Side-chain replacements in a nanobody against a fatty acid kinase subunit A-like protein

The surface covered by this nanobody combined a helix rich in acidic and polar side chains, strands bearing exposed hydrophobic residues, and neighbouring loops. It belonged to a bacterial fatty acid kinase subunit A-like middle domain-containing protein.

Target sequence: MIEYKFDTQLLIEGKNLSEDDINEYITKNIEGDCLLAVGDEELIKIHFHTNTPWKVVEYCASLGEIYDIVIENMERQANGLKG

Starting nanobody: EVQLVESGGGVVQPGGSLRLSCAASGFTFSSYLMYWYRQAAGIERELIATITKSGKANYVDSVKGRFTISRDNSENTMYLQMNSLRAEDTGLYYCARIKGVRTMEYYWGQGTLVTVSS

Co-folded model of the target and the binder:
Amino acid sequence: MIEYKFDTQLLIEGKNLSEDDINEYITKNIEGDCLLAVGDEELIKIHFHTNTPWKVVEYCASLGEIYDIVIENMERQANGLKG
Amino acid sequence: EVQLVESGGGVVQPGGSLRLSCAASGFTFSSYLMYWYRQAAGIERELIATITKSGKANYVDSVKGRFTISRDNSENTMYLQMNSLRAEDTGLYYCARIKGVRTMEYYWGQGTLVTVSS
């Protein structure tokens, strides 16, 4: 059984980005699993399994320019469907 | 140049404990977020824990409460304390550092084998 349906990935491009702040915010405020928030002060890659991908997108958009946004429904994929 | 060397794996009974180490060299260890991954036979590598430069940890749900990631920046070493081990924890454990953010490439160690069996 898949607890968090959406595999949410995106890039954030900006200035003064903080891995620590991003990791802390998502962990505290958005329910999910398998968080990857990695990069430097100008570019961060996000990967997160969550049922509320819009919260991830909204938060990341507040930090900088977001792109390469991919949200896939893993529950559909597990059933042989397009996610 | 960049090297990651895992150690501390072994054979343990269910409910047992192991402490893994990842010795890092060839880069400024304290400047990087570090990762533990594991790989069971026939399955893709899976993330299990991350630790930020300042020591803030994140865990996947399957290990939360049983595993503890830590780092000692003065020793260029990351650790994974594994308690309450289960058969499904059997696998090859890798430490990792990001190599390229856009490409999501990693530097990997060679891995250390953990076998949980009665």

All structures and outcomes were obtained by computation, not by experiment. Residues were numbered sequentially along each chain, without an antibody numbering scheme. Each round made one replacement in the current lead, the best binder design up to that point.

1. L33Y was predicted to be about neutral for binding. In CDR1, the binder's Leu33 rested against target Glu19. Tyrosine kept that contact and added hydrogen bonds to target Asp20, but binder Leu47 and Thr52 lost their packing against target Cys34 and Asn23, respectively. Gains and losses may have cancelled, and the starting design remained the current lead.

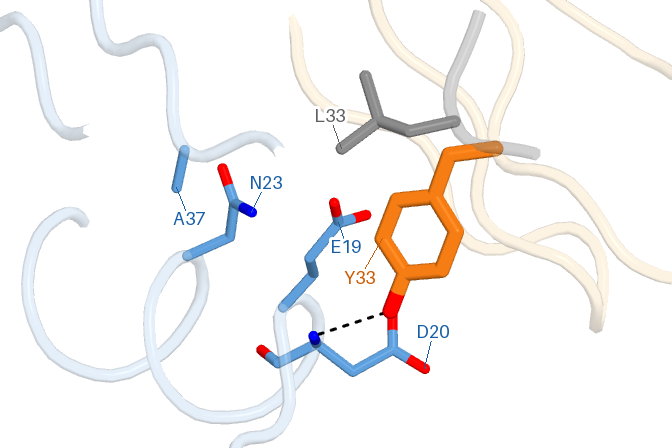
L33Y is shown with the old side chain in gray, the new one in orange, and target Glu19, Asp20, Asn23 and Ala37 in blue. The close-ups each come from a single predicted structure, whose polar contacts are dashed; a bond that most other predictions lack is treated as absent in the text.

2. V101R sent predicted binding sharply downward. The binder's Val101, in CDR3, had nestled against target Gly39, Leu43 and Lys45. With arginine the nanobody could not be placed reliably, perhaps because a long, charged side chain did not fit that space.

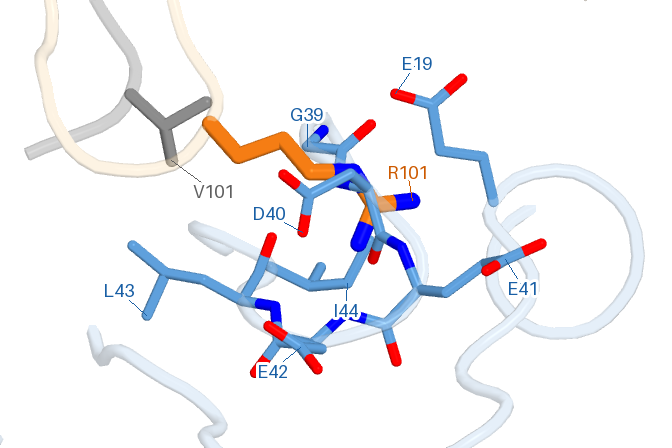
V101R is laid onto the earlier pose, near target Gly39, Asp40, Glu41 and Leu43.

3. For I98A, the computed verdict was a large loss. The binder's Ile98, also in CDR3, had leaned on target Val38, and the alanine variant had no dependable binding mode. Trimming the side chain to a methyl group probably removed needed hydrophobic support.

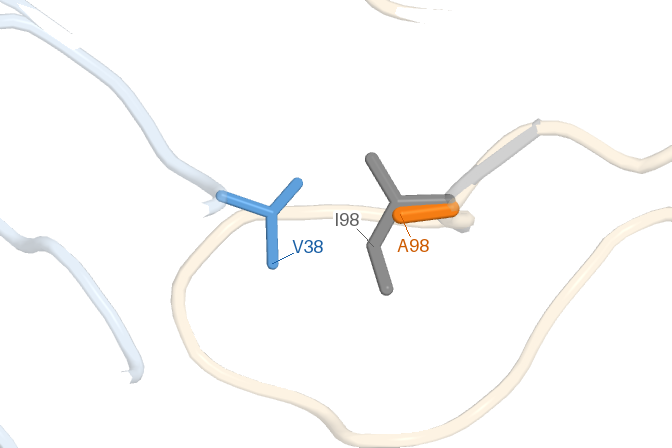
I98A is superimposed on the earlier pose, beside target Val38.

4. Y106F had a favorable effect on predicted binding and was carried forward. The binder's Tyr106, in CDR3, only grazed target Leu36, and phenylalanine made no lasting target contact. However, binder Met104 now packed against that leucine, so removing the hydroxyl may have helped indirectly by letting the loop settle differently.

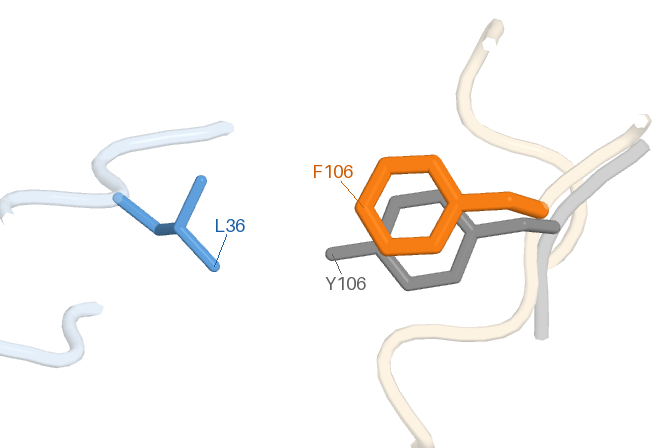
Y106F is shown with target Leu36.

5. L33R moved predicted binding downward. Arginine preserved the packing against target Glu19 and formed salt bridges with both Glu19 and Asp20, but binder Thr52 and Ser54 lost their hydrogen bonds to that aspartate. Matching the helix's charge apparently did not repay the loss of existing polar contacts.

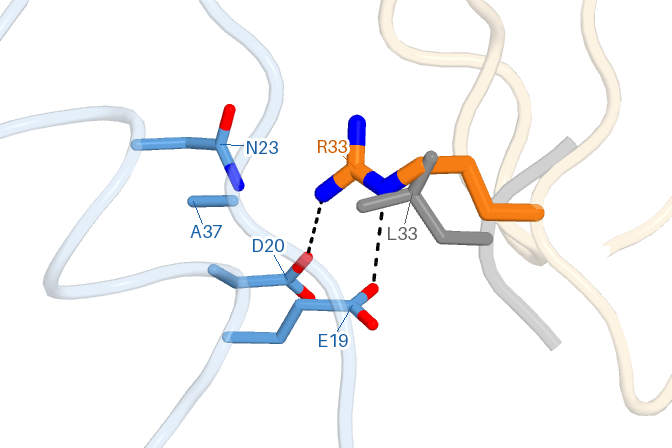
L33R is shown with target Glu19, Asp20, Asn23 and Ala37.

6. I98L was judged a loss for modelled binding. Leucine touched target Val38 as isoleucine had, so the contacts did not explain the result. The two isomers branch at different carbons, which may have altered the fit.

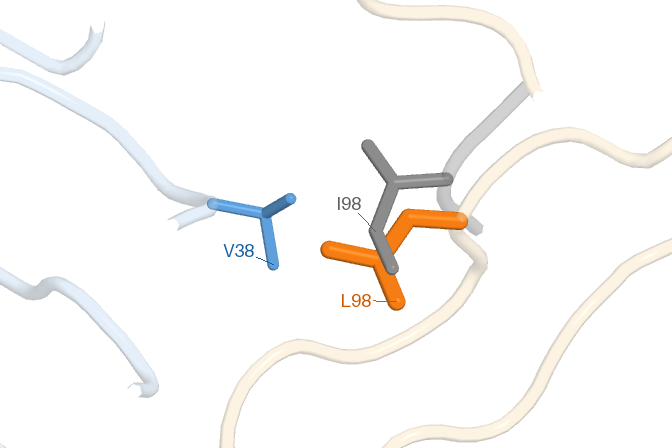
I98L is shown beside target Val38.

7. T50I was predicted to be unfavorable for binding. The binder's Thr50, in CDR2, lightly brushed target Asn23, Leu35 and Leu36, whereas isoleucine brushed only Leu35. The extra hydrophobic bulk bought no firm packing, and a small polar residue may have better suited this spot between helix and strand.

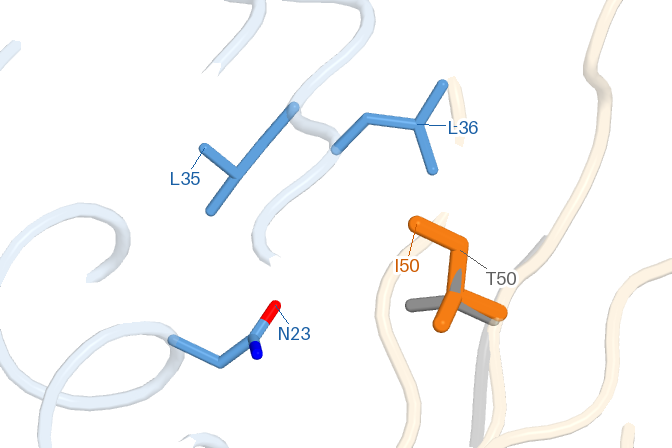
T50I is shown with target Asn23, Leu35 and Leu36.

8. With I98M, expected binding went down. Methionine also retained the contact with target Val38, leaving no obvious cause. Its flexible chain may have filled the space less snugly than the stiffer, beta-branched isoleucine.

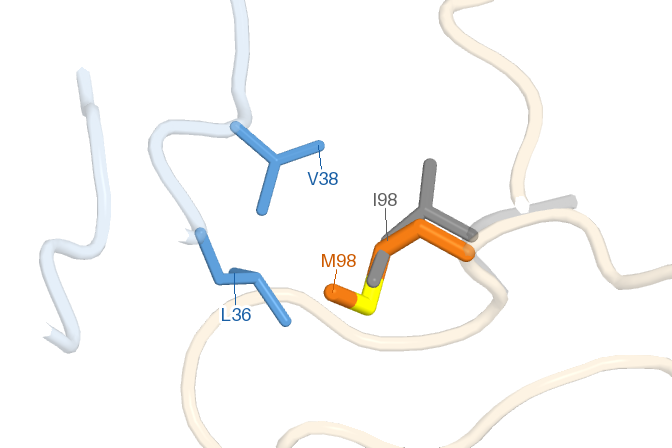
I98M is shown with target Leu36 and Val38.

9. V101R, now in the design carrying Phe106, again came out as a large predicted loss. Valine's packing against target Gly39, Leu43 and Lys45 gave way to an uncertain placement of the whole binder. Nearby acidic residues on the target were apparently not enough to make arginine acceptable.

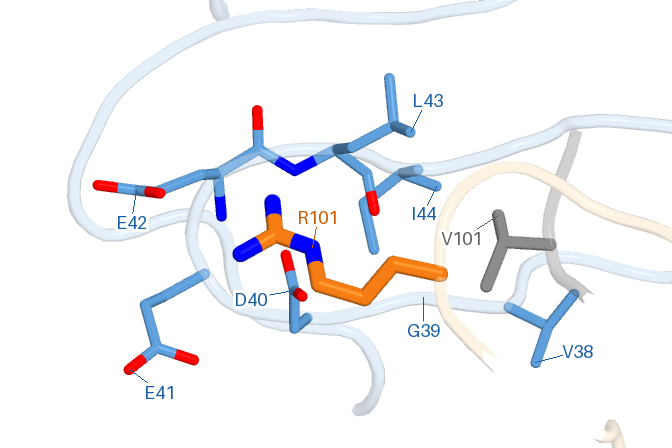
V101R is overlaid on the earlier pose, with target Gly39, Asp40, Glu41, Glu42 and Leu43.

10. L33Y, retried alongside Phe106, was favorable for predicted binding and joined the current lead. Where leucine had only packed against target Glu19, tyrosine also hydrogen-bonded to the backbone of target Glu19 and Asp20 and to the side chains of Asp20 and Asn23. This network apparently outweighed the contacts lost between binder Thr52 and target Asp20, and between binder Tyr35 and target Val38. It was richer than in the neutral first round, although the contacts did not reveal how Phe106 could have made the difference.

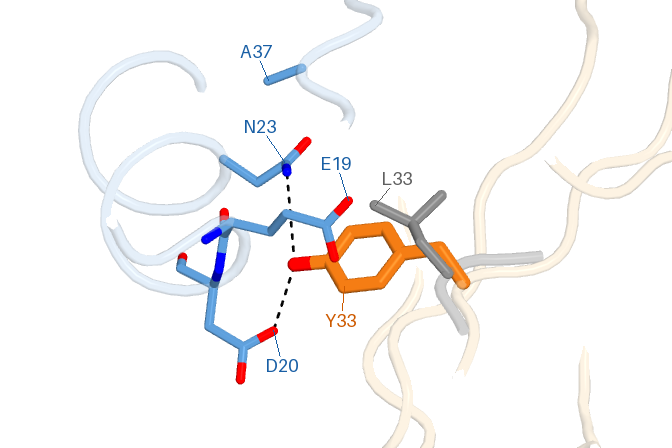
L33Y is shown with target Glu19, Asp20, Asn23 and Ala37.

11. Y33W drove modelled binding steeply downward. Tryptophan packed against target Glu19, Asn23 and Ala37 and hydrogen-bonded to Glu19, but lacked tyrosine's bonds to the helix backbone, Asp20 and Asn23. A hydroxyl can both donate and accept hydrogen bonds, while an indole nitrogen only donates, which may be why the larger ring was a poor substitute.

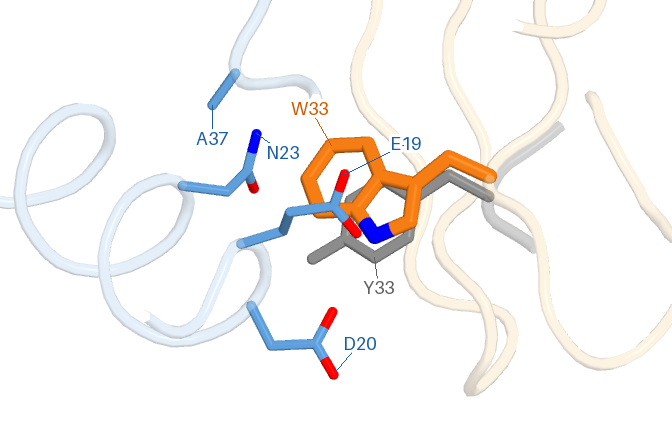
Y33W is shown with target Glu19, Asp20, Asn23 and Ala37.

12. The computed verdict on V101L was a large loss. Valine had by now been touching target Gly39, Leu43, Ile44 and Lys45; leucine exchanged Ile44 for Val38. Binder Tyr33 also lost its hydrogen bond to target Asn23, suggesting that one extra carbon here could shift distant parts of the interface.

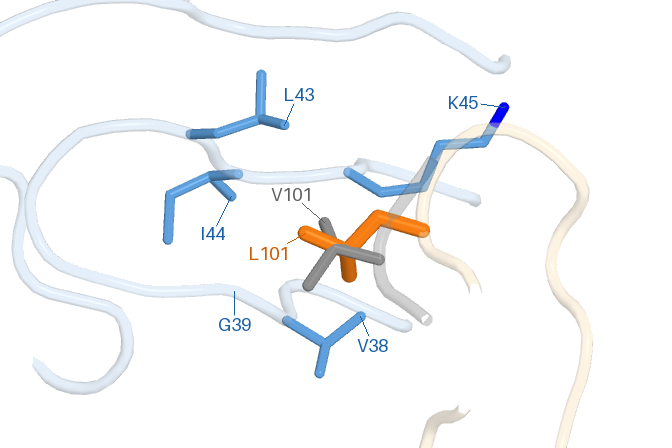
V101L is shown with target Val38, Gly39, Leu43, Ile44 and Lys45.

13. V101R, with both Tyr33 and Phe106 present, was strongly unfavorable for predicted binding. No trustworthy arrangement replaced valine's fit against target Gly39, Leu43, Ile44 and Lys45. The same result in three backgrounds pointed to a local mismatch that improvements elsewhere could not rescue.

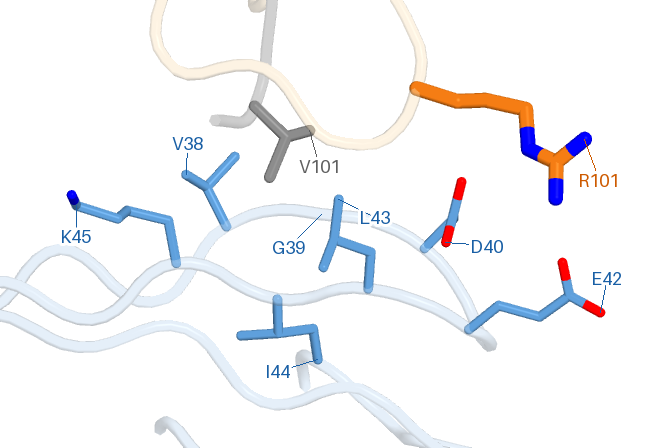
V101R is placed on the earlier pose, near target Gly39, Leu43, Ile44 and Lys45.

14. I98Y lowered expected binding greatly. Tyrosine still met target Val38, and some packing appeared elsewhere, but binder Leu47 parted from target Leu36 and binder Val101 from target Gly39. The ring was probably too bulky to fit without displacing other contacts.

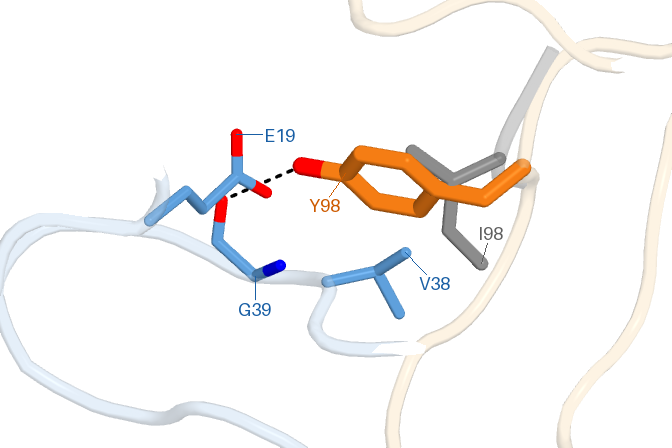
I98Y is shown with target Glu19, Val38 and Gly39.

15. Y35F registered as a loss in predicted binding. The binder's Tyr35, in CDR1, lay against target Leu36, and phenylalanine reached both Leu36 and Val38. Yet binder Tyr33 gave up its hydrogen bonds to target Glu19 and Asp20 while gaining packing against Ala37 and Val38. The hydroxyl of Tyr35 may therefore have helped keep its neighbour directed at the helix.

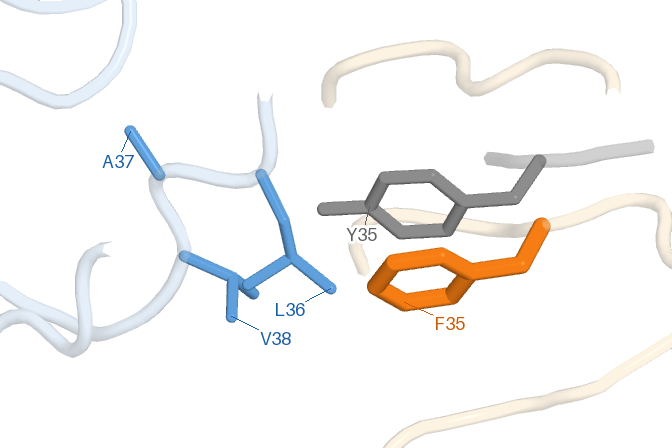
Y35F is shown with target Leu36, Ala37 and Val38.

16. V101W had a very unfavorable effect on modelled binding. In place of valine's close fit against target Gly39, Leu43, Ile44 and Lys45, tryptophan yielded no convincing complex. Since charged, aliphatic and aromatic replacements had all fared badly here, their greater size was the likeliest shared cause.

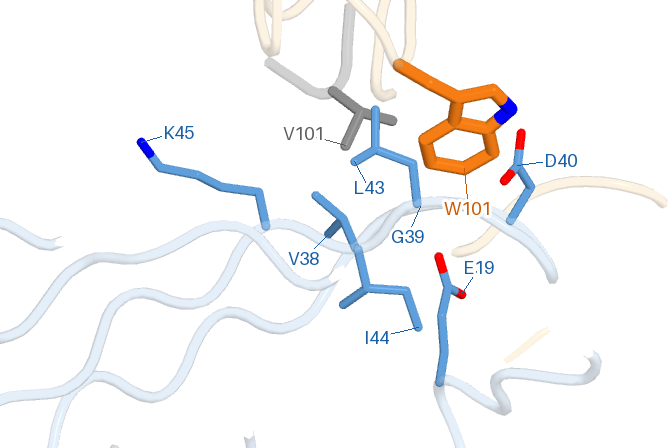
V101W is shown with target Val38, Gly39, Leu43, Ile44 and Lys45.

17. Y35K pushed predicted binding far downward. Tyrosine had covered target Leu36, whereas lysine left the binder's position unresolved. Burying a charge against hydrophobic strand residues is costly, and that probably compounded the loss of the ring.

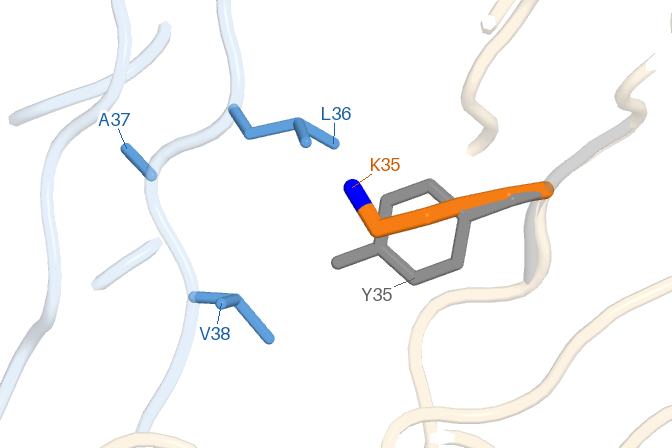
Y35K is laid onto the earlier pose, with target Leu36, Ala37 and Val38.

18. M104L was a gain for predicted binding and entered the current lead. In CDR3, leucine packed against the same target residues as methionine: Leu36, Lys45 and His47. The contacts alone did not explain the gain, but a less flexible side chain may have covered this patch while sacrificing less freedom of motion.

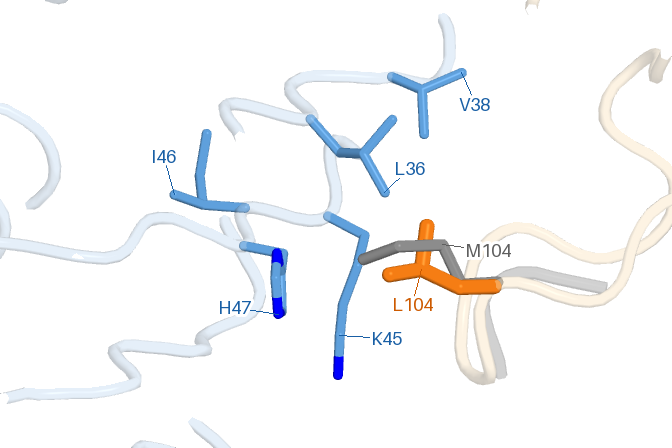
M104L is shown with target Leu36, Val38, Lys45 and His47.

19. Y33V was predicted to be highly unfavorable for binding. Valine kept the packing against target Glu19 but lost the contact with Asn23 and all of tyrosine's hydrogen bonds. Binder Thr52 and Ser54 regained contacts with target Asp20, apparently too little to compensate.

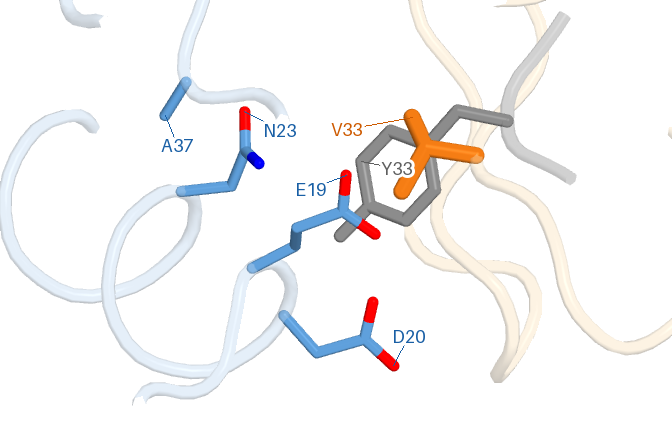
Y33V is shown with target Glu19, Asp20, Asn23 and Ala37.

The best design overall came from round 18 and combined L33Y, M104L and Y106F. It ranked far above the start in predicted binding, and its interface was modelled with confidence.

Final nanobody: EVQLVESGGGVVQPGGSLRLSCAASGFTFSSYYMYWYRQAAGIERELIATITKSGKANYVDSVKGRFTISRDNSENTMYLQMNSLRAEDTGLYYCARIKGVRTLEFYWGQGTLVTVSS

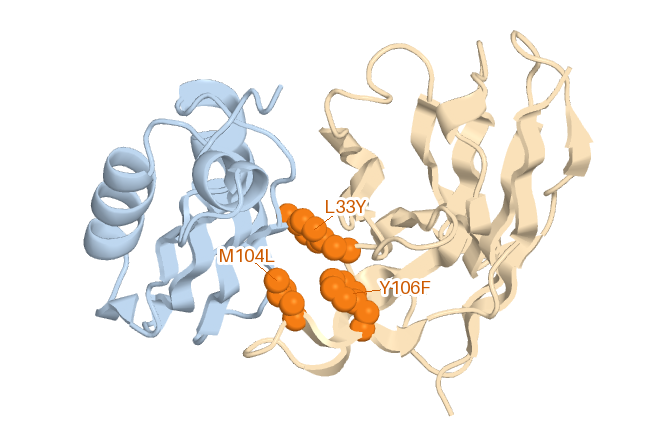
The final complex is shown with the target in pale blue, the binder in pale orange, and the side chains that differ from the start as orange spheres.

Against the target's helix, the predictions favored tyrosine at binder position 33, combining packing with hydrogen bonds around target Glu19, Asp20 and Asn23. Its advantage appeared only with phenylalanine at binder position 106. Binder Lys53 and Lys56 formed salt bridges with target Glu19 and Glu24, respectively, although neither lysine was varied.

Against the strands, the predictions favored closely fitted aliphatic side chains: binder Ile98 on target Val38, binder Val101 on target Gly39, Leu43 and Lys45, and binder Leu104 on target Leu36, Lys45 and His47. They also preferred binder Tyr35, hydroxyl included, over target Leu36. The binder's Arg102 and framework residues Leu47, Val60 and Asp61 extended the interface but went untested, with Asp61 lying close to the like charges of target Glu3 and Asp33.

The binder changes to avoid, by these predictions, were positive charge at positions 33, 35 or 101, tryptophan or valine at 33, extra bulk at 101, isoleucine at 50, and a different size or branching at 98. Overall, the modelled target favored a precise hydrophobic fit beside an intact hydrogen-bond network over added size or charge.